# Nanobody variants against a DUF3253 protein

The target was a DUF3253 domain-containing protein from Cyclobacteriaceae, possibly a single domain of it, with this sequence: MDILKVAILEMSRIRADKSFCPSEVVRAMYPESWRHFLTDVREKAWEMYLEGEINLSQKGKSLDKHQKPRGPLRISKPISEGGC

The starting binder was a nanobody, numbered here sequentially along its chain: QVQLVESGGALVQPGGSLRLSCAASGFSIIFSIMRWYRQAPGKEREWVAGIQVITGSTSYEDSVKGRFTISRDDARNTVYLQMNSLKPEDTAVYYCAKNNIFSEDGPDIYWGQGTQVTVSS

The two are predicted to dock like this:
């Protein structure tokens, strides 16, 4: 079981149309050790974005799939192409 | 939709053992705090045991420590309560309950319909 992928999808289901950051996922799963999973959850989110399973954005803009982002991210449900 | 179905309740002799099951559907238990409660006739529902599934952290009401064990089977999306050294005062309807760890609005408790455990000499 890919626990981080399942967790991202579950938080997306619970949060409905609201976005969230990758750290919220691991902070809920592992309140005392979540920092150890930050790179992993960001990598998983990027992979899921490339596969079209979620949307990733920074400052309200969807990301270029050819350039892996640095800095804070927002995860949300996949959007139509008209959203950019 | 969220559903919790308890099973495994039975009539047993004092000193006996039972394993209760709580089968969950409509959500994954791994992102939940799962709890067992019980309610004896004419009494208030009381907490018995809990597990934060992702971490495996468990807790128990003092009167059941050492006799009851809460566990889970992630593949079957099920939580168990192993009850050993049963006493007549353990007679009650046992309920399973859940809270999702990702909820924004505080505790979101869902209840099952319960399973009857009767311990009689």
């Amino acid at each position: 079981m890919d626990i981080l992928k399942v967790a991202i999808l579950e938080m997306s289901r619970i949060r409905a149309d609201k976005s969230f950051c990758p750290s919220e996922v691991v902070r809920a799963m592992y309140p005392e050790s979540w920092r150890h999973f930050l790179t992993d959850v960001r990598e998983k989110a990027w992979e899921m974005y490339l596969e079209g399973e979620i949307n990733l954005s920074q400052k309200g803009k969807s990301l270029d799939k050819h350039q892996k982002p640095r800095g804070p991210l927002r995860i949300s449900k996949p959007i139509s192409e008209g959203g950019c | 939709q969220v559903q919790l179905v308890e099973s495994g309740g039975a009539l047993v002799q004092p000193g006996g053992s039972l394993r209760l099951s709580c089968a969950a559907s409509g959500f994954s238990i791994i992102f939940s705090i799962m709890r067992w409660y019980r309610q004896a006739p004419g009494k208030e529902r009381e907490w018995v045991a809990g597990i934060q599934v992702i971490t495996g952290s468990t807790s128990y009401e003092d009167s059941v420590k050492g006799r009851f064990t809460i566990s889970r089977d992630d593949a079957r999306n099920t939580v168990y309560l192993q009850m050993n050294s049963l006493k007549p005062e353990d007679t009650a309807v046992y309920y399973c309950a859940k809270n999702n760890i990702f909820s924004e609005d505080g505790p979101d408790i869902y209840w099952g319909q319960g399973t009857q455990v009767t311990v009689s000499s």

The site on the target was mostly helical. It combined nonpolar residues (I3, V6, A7, M11, I14, V25, A28, M29) with the charged E10, R13 and R15, while loops contributed M1, K18, Y30 and P31.

All structures and binding effects here were computed and would need confirming by experiment. In each round a script chose a pair of substitutions, and the variant was ranked against the reference, the best design up to that point.

## CDR2 and CDR3

In round 1, owing to I54V and T55S in CDR2, the complex was predicted to weaken. Each substitution trimmed a carbon from the side chain while preserving its character, branched and nonpolar at 54, hydroxyl-bearing at 55. Neither the start nor the variant could be placed reliably on the target, so contacts could not explain the result.

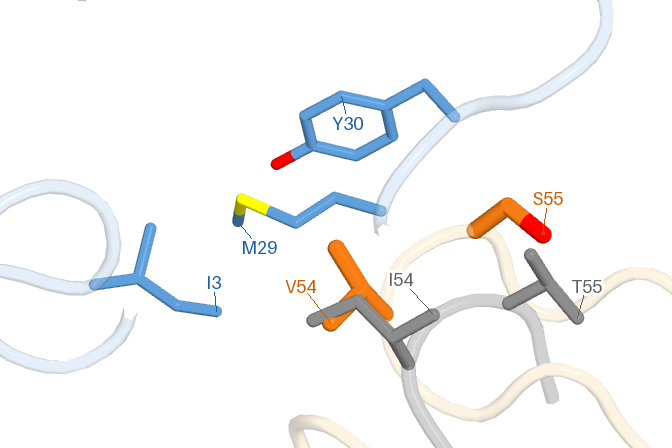
I54V and T55S near target I3, M29 and Y30, with old side chains in gray, new ones in orange and target residues in blue. Throughout, dashed lines are the polar contacts of just the one model drawn; the text counts only contacts that most of the models share.

In round 2, I54V with E104D left the binder's predicted hold on the target looser than that of the start. Aspartate kept the negative charge at CDR3 position 104 but shortened its reach. The binding mode was again uncertain, and neither substitution was kept.

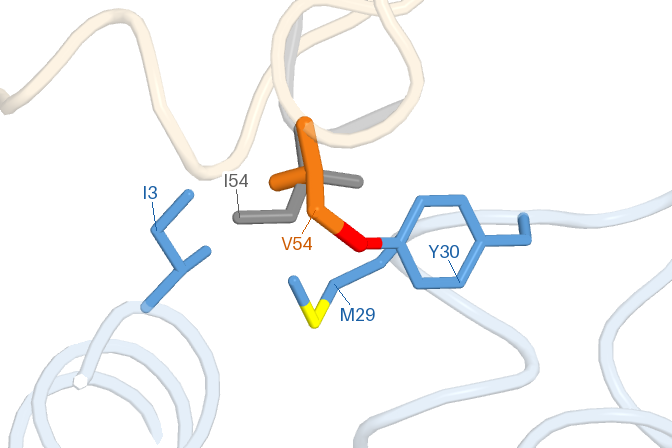
I54V beside target I3, M29 and Y30, with the old binder superimposed on the new pose.

In round 3, I54F and N100R appeared detrimental to modelled binding. Both added bulk, an aromatic ring in CDR2 and a long, positively charged side chain in CDR3. There was still no trustworthy interface to interpret, and the start remained the reference.

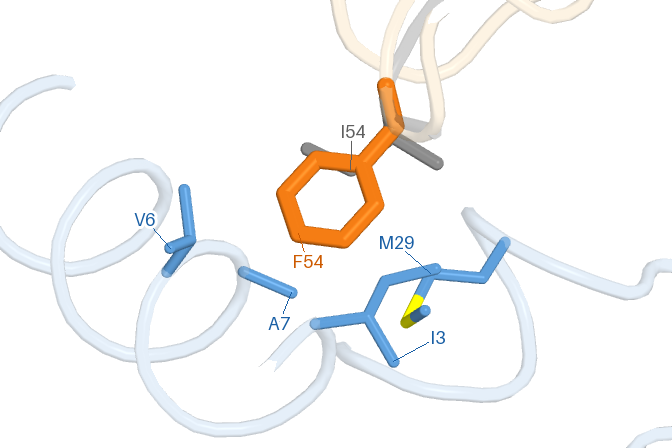
I54F beside target I3, V6, A7 and M29, with the old binder superimposed on the new pose.

In round 4, after T55S and P107D, predicted binding improved greatly, and the nanobody took up a well-defined position. S55 only grazed target M29 and Y30, and D107 in CDR3 made no lasting contact, so direct interactions did not explain the gain. Replacing proline may have freed the CDR3 backbone to fit the site, although the two substitutions were not tested separately. This variant became the reference.

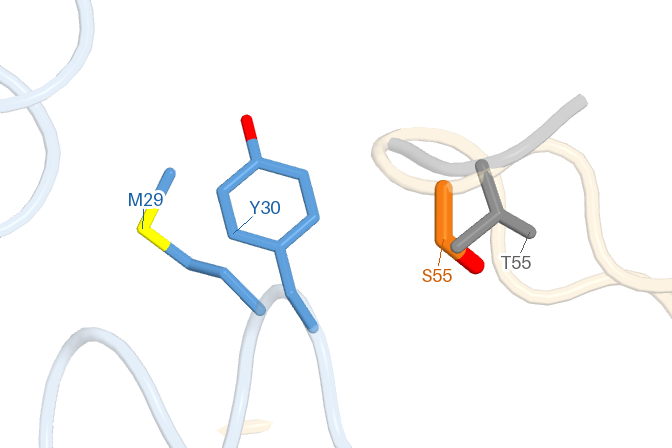
T55S next to target M29 and Y30.

## CDR1, CDR3 and the target's N-terminal helix

In round 5, owing to F31L and S103A, the modelled complex weakened sharply. In the reference, F31 of CDR1 lay against target I3, V6, A7 and E10, and the smaller leucine no longer reached I3. A103 brushed target I14 just as serine had, but its neighbour F102 lost a backbone hydrogen bond to target R15. Either loss could have mattered, and the pair was dropped.

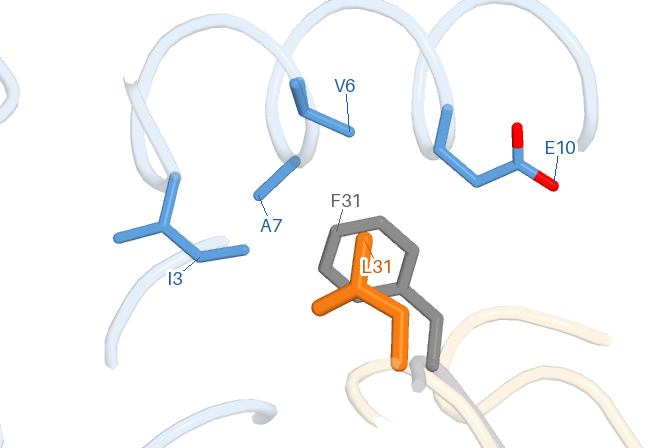
F31L against target I3, V6, A7 and E10.

In round 6, F31I and F102R left the computed hold far looser than in the reference. F102 had sat at the centre of the site, packing against target A7, E10, M11 and I14 on one helical stretch and V25, A28 and M29 on the other. The variant had no dependable pose. Arginine would be costly to bury in such nonpolar surroundings, and isoleucine probably covered the helix less well than the ring of F31.

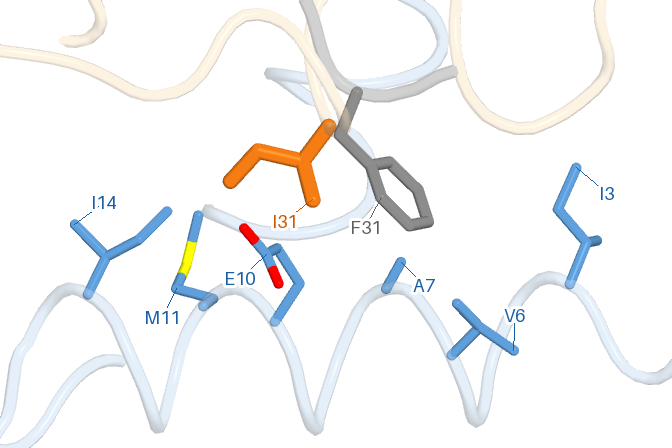
F31I with target I3, V6, A7, E10, M11 and I14.

In round 7, Q52W and F102I appeared highly detrimental to predicted binding. Q52 in CDR2 had hydrogen-bonded to the backbone of target A28 and M29, an arrangement that a bulky indole would struggle to reproduce. Isoleucine kept position 102 hydrophobic but lacked the broad, flat surface of phenylalanine. Both explanations remained inferences, since the variant's placement was unreliable, and the reference stood.

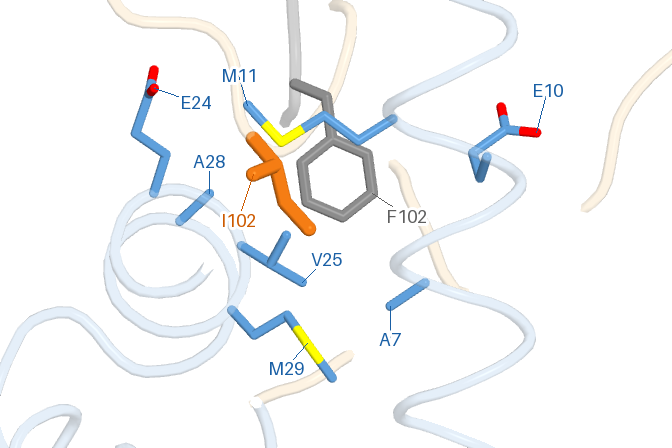
F102I among target A7, E10, M11, V25, A28 and M29, with the variant superimposed on the earlier design's pose.

## The flanks of the site

In round 8, after I54Q and E104R, predicted binding deteriorated severely. I54 had rested on target I3, M29 and Y30, while E104 had formed a salt bridge with target K18. The substitutions offered a polar amide to a hydrophobic patch and a positive charge to a lysine. Either mismatch might explain why no clear binding mode remained.

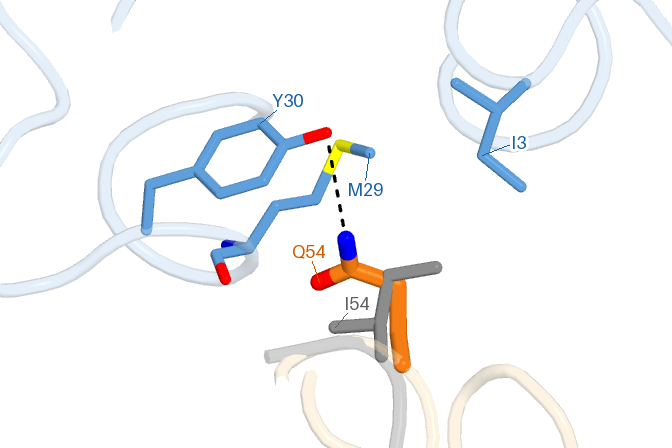
I54Q near target I3, M29 and Y30.

In round 9, owing to I54V and G106P, the complex was predicted to strengthen. Valine kept the packing on target M29 and Y30 but gave up I3, and position 106 had no consistent target contact as either glycine or proline. These contacts offered no reason for a gain. Proline may have stiffened CDR3 in a useful shape, but its effect was not isolated, and the poorer results with I54V in rounds 1 and 2 had come with other partners and another background. Both substitutions entered the reference.

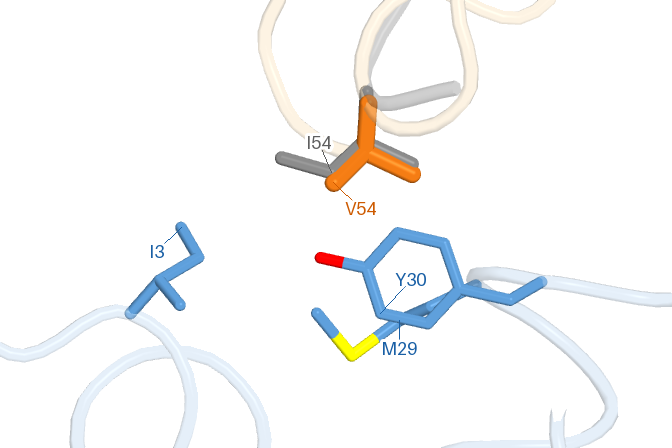
I54V near target I3, M29 and Y30.

In round 10, V54G and N100R left the expected hold on the target much looser. Glycine removed the side chain that had met target M29 and Y30. N100 had hydrogen-bonded to target E10 and packed against I14. Although arginine might in principle pair with that glutamate, it may have been too long for the space or repelled by target R13. The variant could not be positioned with confidence and was set aside.

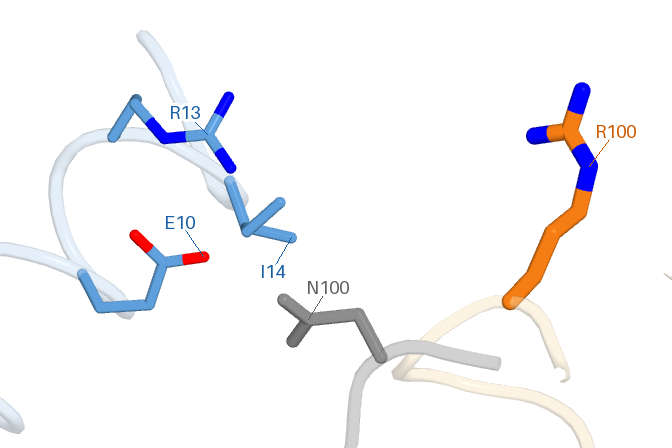
N100R near target E10, R13 and I14, with the variant superimposed on the earlier design's pose.

In round 11, I30L and S32N in CDR1 appeared beneficial to predicted binding. Where isoleucine had packed on target I3 alone, L30 also reached M1, while position 32 made no persistent contact before or after. In CDR2, V54 picked up target I3, and S55 settled against target Y30. This suggested a snugger fit around the target's N-terminal end, to which either substitution could have contributed. The variant became the reference.

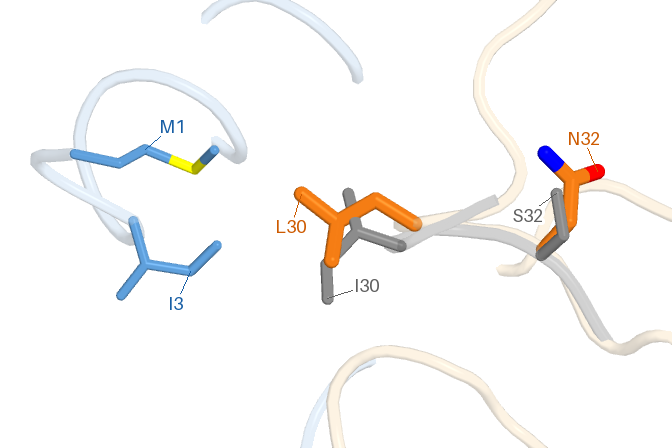
I30L and S32N with target M1 and I3.

## The central patch and its polar neighbours

In round 12, after N100T and F102V, computed binding deteriorated greatly, and no convincing pose remained. Valine was probably too small to span the surface between target M11 and A28 as phenylalanine had. Threonine could still form hydrogen bonds, but its shorter reach may have suited target E10 less well than the amide of N100.

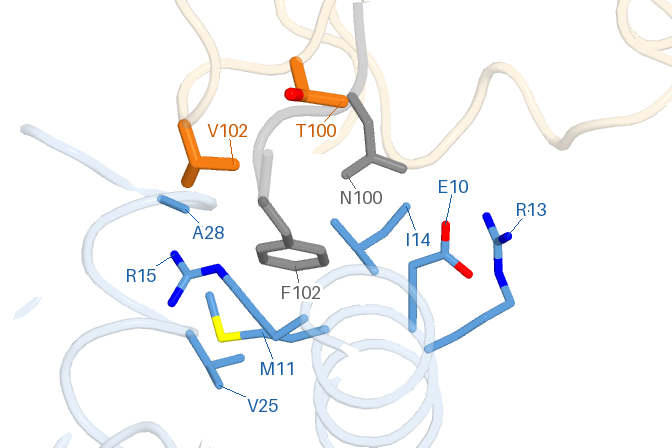
F102V and N100T with target E10, M11, I14, R15, V25 and A28, with the variant superimposed on the earlier design's pose.

In round 13, with Q52N and N100H, the complex was predicted to stay about as stable as before. The shorter N52 kept the hydrogen bond to the backbone of target A28 but lost that to M29. H100 preserved the hydrogen bond to target E10 and the contact with I14, and also packed against E10. A small loss and a small gain may have cancelled, or both changes may have been neutral. The reference was retained.

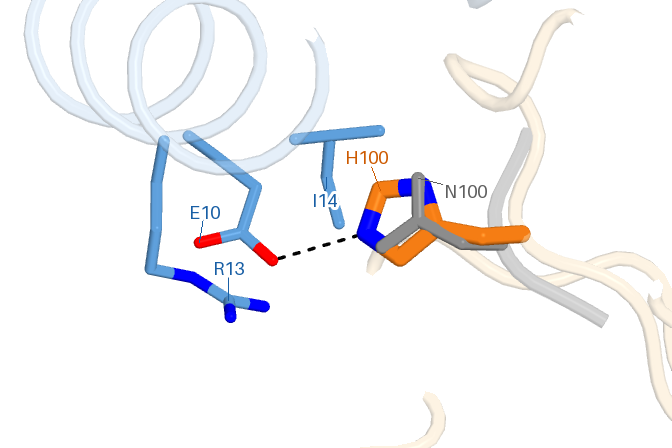
N100H beside target E10, R13 and I14.

In round 14, F31L and F102T left the modelled hold far looser, with the binder's orientation unresolved. The pair removed both aromatic rings that had lain along the target's N-terminal helix. Leucine at 31 had fallen short of target I3 in round 5, and a small, polar threonine at 102 presumably left much of the central hydrophobic patch uncovered.

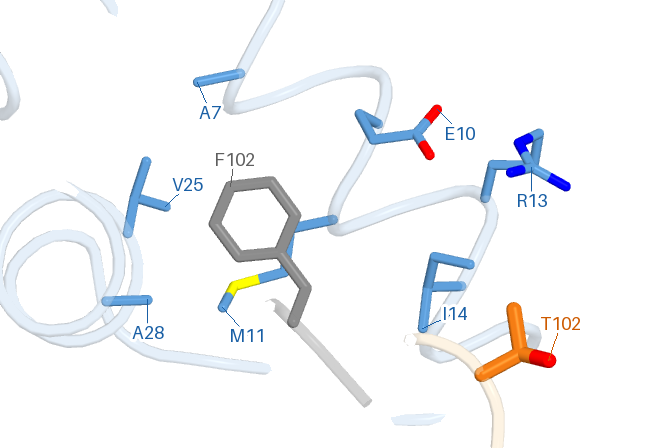
F102T among target A7, E10, M11, I14, V25 and A28, with the variant superimposed on the earlier design's pose.

In round 15, Q52Y and N100L appeared strongly detrimental to computed binding. Y52 still hydrogen-bonded to the backbone of target A28 and added packing on A28, M29 and P31, but the bond to M29 was gone. L100 kept the contact with target I14 but had no polar group for E10. Elsewhere, V54 lost target I3 and F102 lost target V25. The added packing apparently could not make up for missing hydrogen bonds and a disturbed fit, and the reference was unchanged.

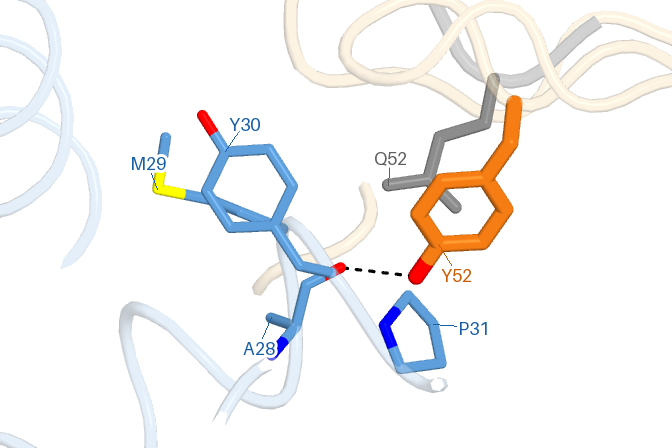
Q52Y beside target A28, M29, Y30 and P31.

In round 16, after F31M and S55T, predicted binding deteriorated steeply. M31 kept target V6, A7 and E10 and reached M29, but like leucine it lost I3. T55 only skimmed target M29 and Y30, where serine had packed on Y30, and V54 exchanged target I3 for Y30. Poorer coverage of I3 was a plausible cause, though the flexible methionine and the extra methyl of threonine could each have been responsible. Neither was kept.

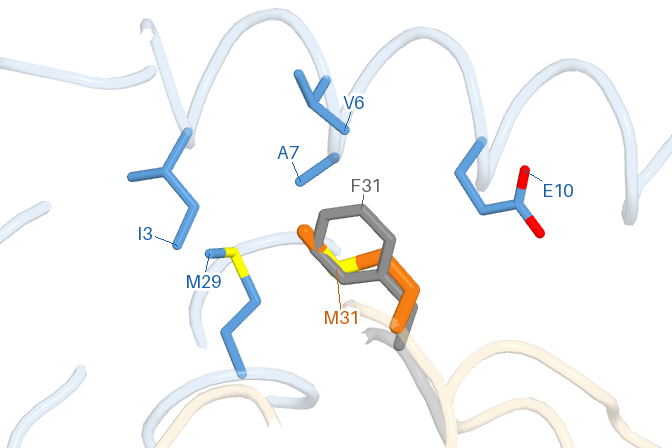
F31M against target I3, V6, A7, E10 and M29.

## The interface as a whole

The best design overall was the variant from round 11: QVQLVESGGALVQPGGSLRLSCAASGFSILFNIMRWYRQAPGKEREWVAGIQVVSGSTSYEDSVKGRFTISRDDARNTVYLQMNSLKPEDTAVYYCAKNNIFSEDPDDIYWGQGTQVTVSS

It carried I30L, S32N, I54V, T55S, G106P and P107D, had a confidently modelled interface, and ranked far above the start in predicted binding.

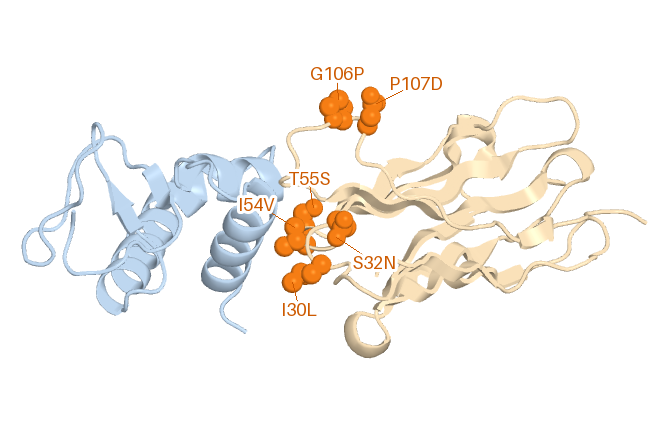
The whole final complex, with the target in pale blue, the binder in pale orange and side chains that differ from the start as orange spheres.

The predictions favored a binder built around two aromatic side chains, with F102 bridging the target's nonpolar helical surfaces and bonding through its backbone to R15, and F31 covering target I3, V6, A7 and E10. Every variant that replaced either ranked far lower, although each also carried a second substitution. Around them, the favored design used aliphatic residues, with L30 on target M1 and I3, V54 on target I3 and M29, and I101 on target A28 and M29. A small serine at 55 fitted against target Y30.

Among polar contacts, the predictions favored an amide at 52 for the target backbone at A28 and M29, a compact hydrogen-bonding residue such as asparagine or histidine at 100 for target E10, and glutamate at 104 for salt bridges to target R15 and K18. N32, P106 and D107 accompanied gains without steady target contacts, perhaps by shaping their loops. As far as paired substitutions could show, the changes to avoid were losing the rings at 31 or 102, a bulky aromatic at 52, glycine or a polar residue at 54, arginine or a purely nonpolar side chain at 100, and a positive charge at 104.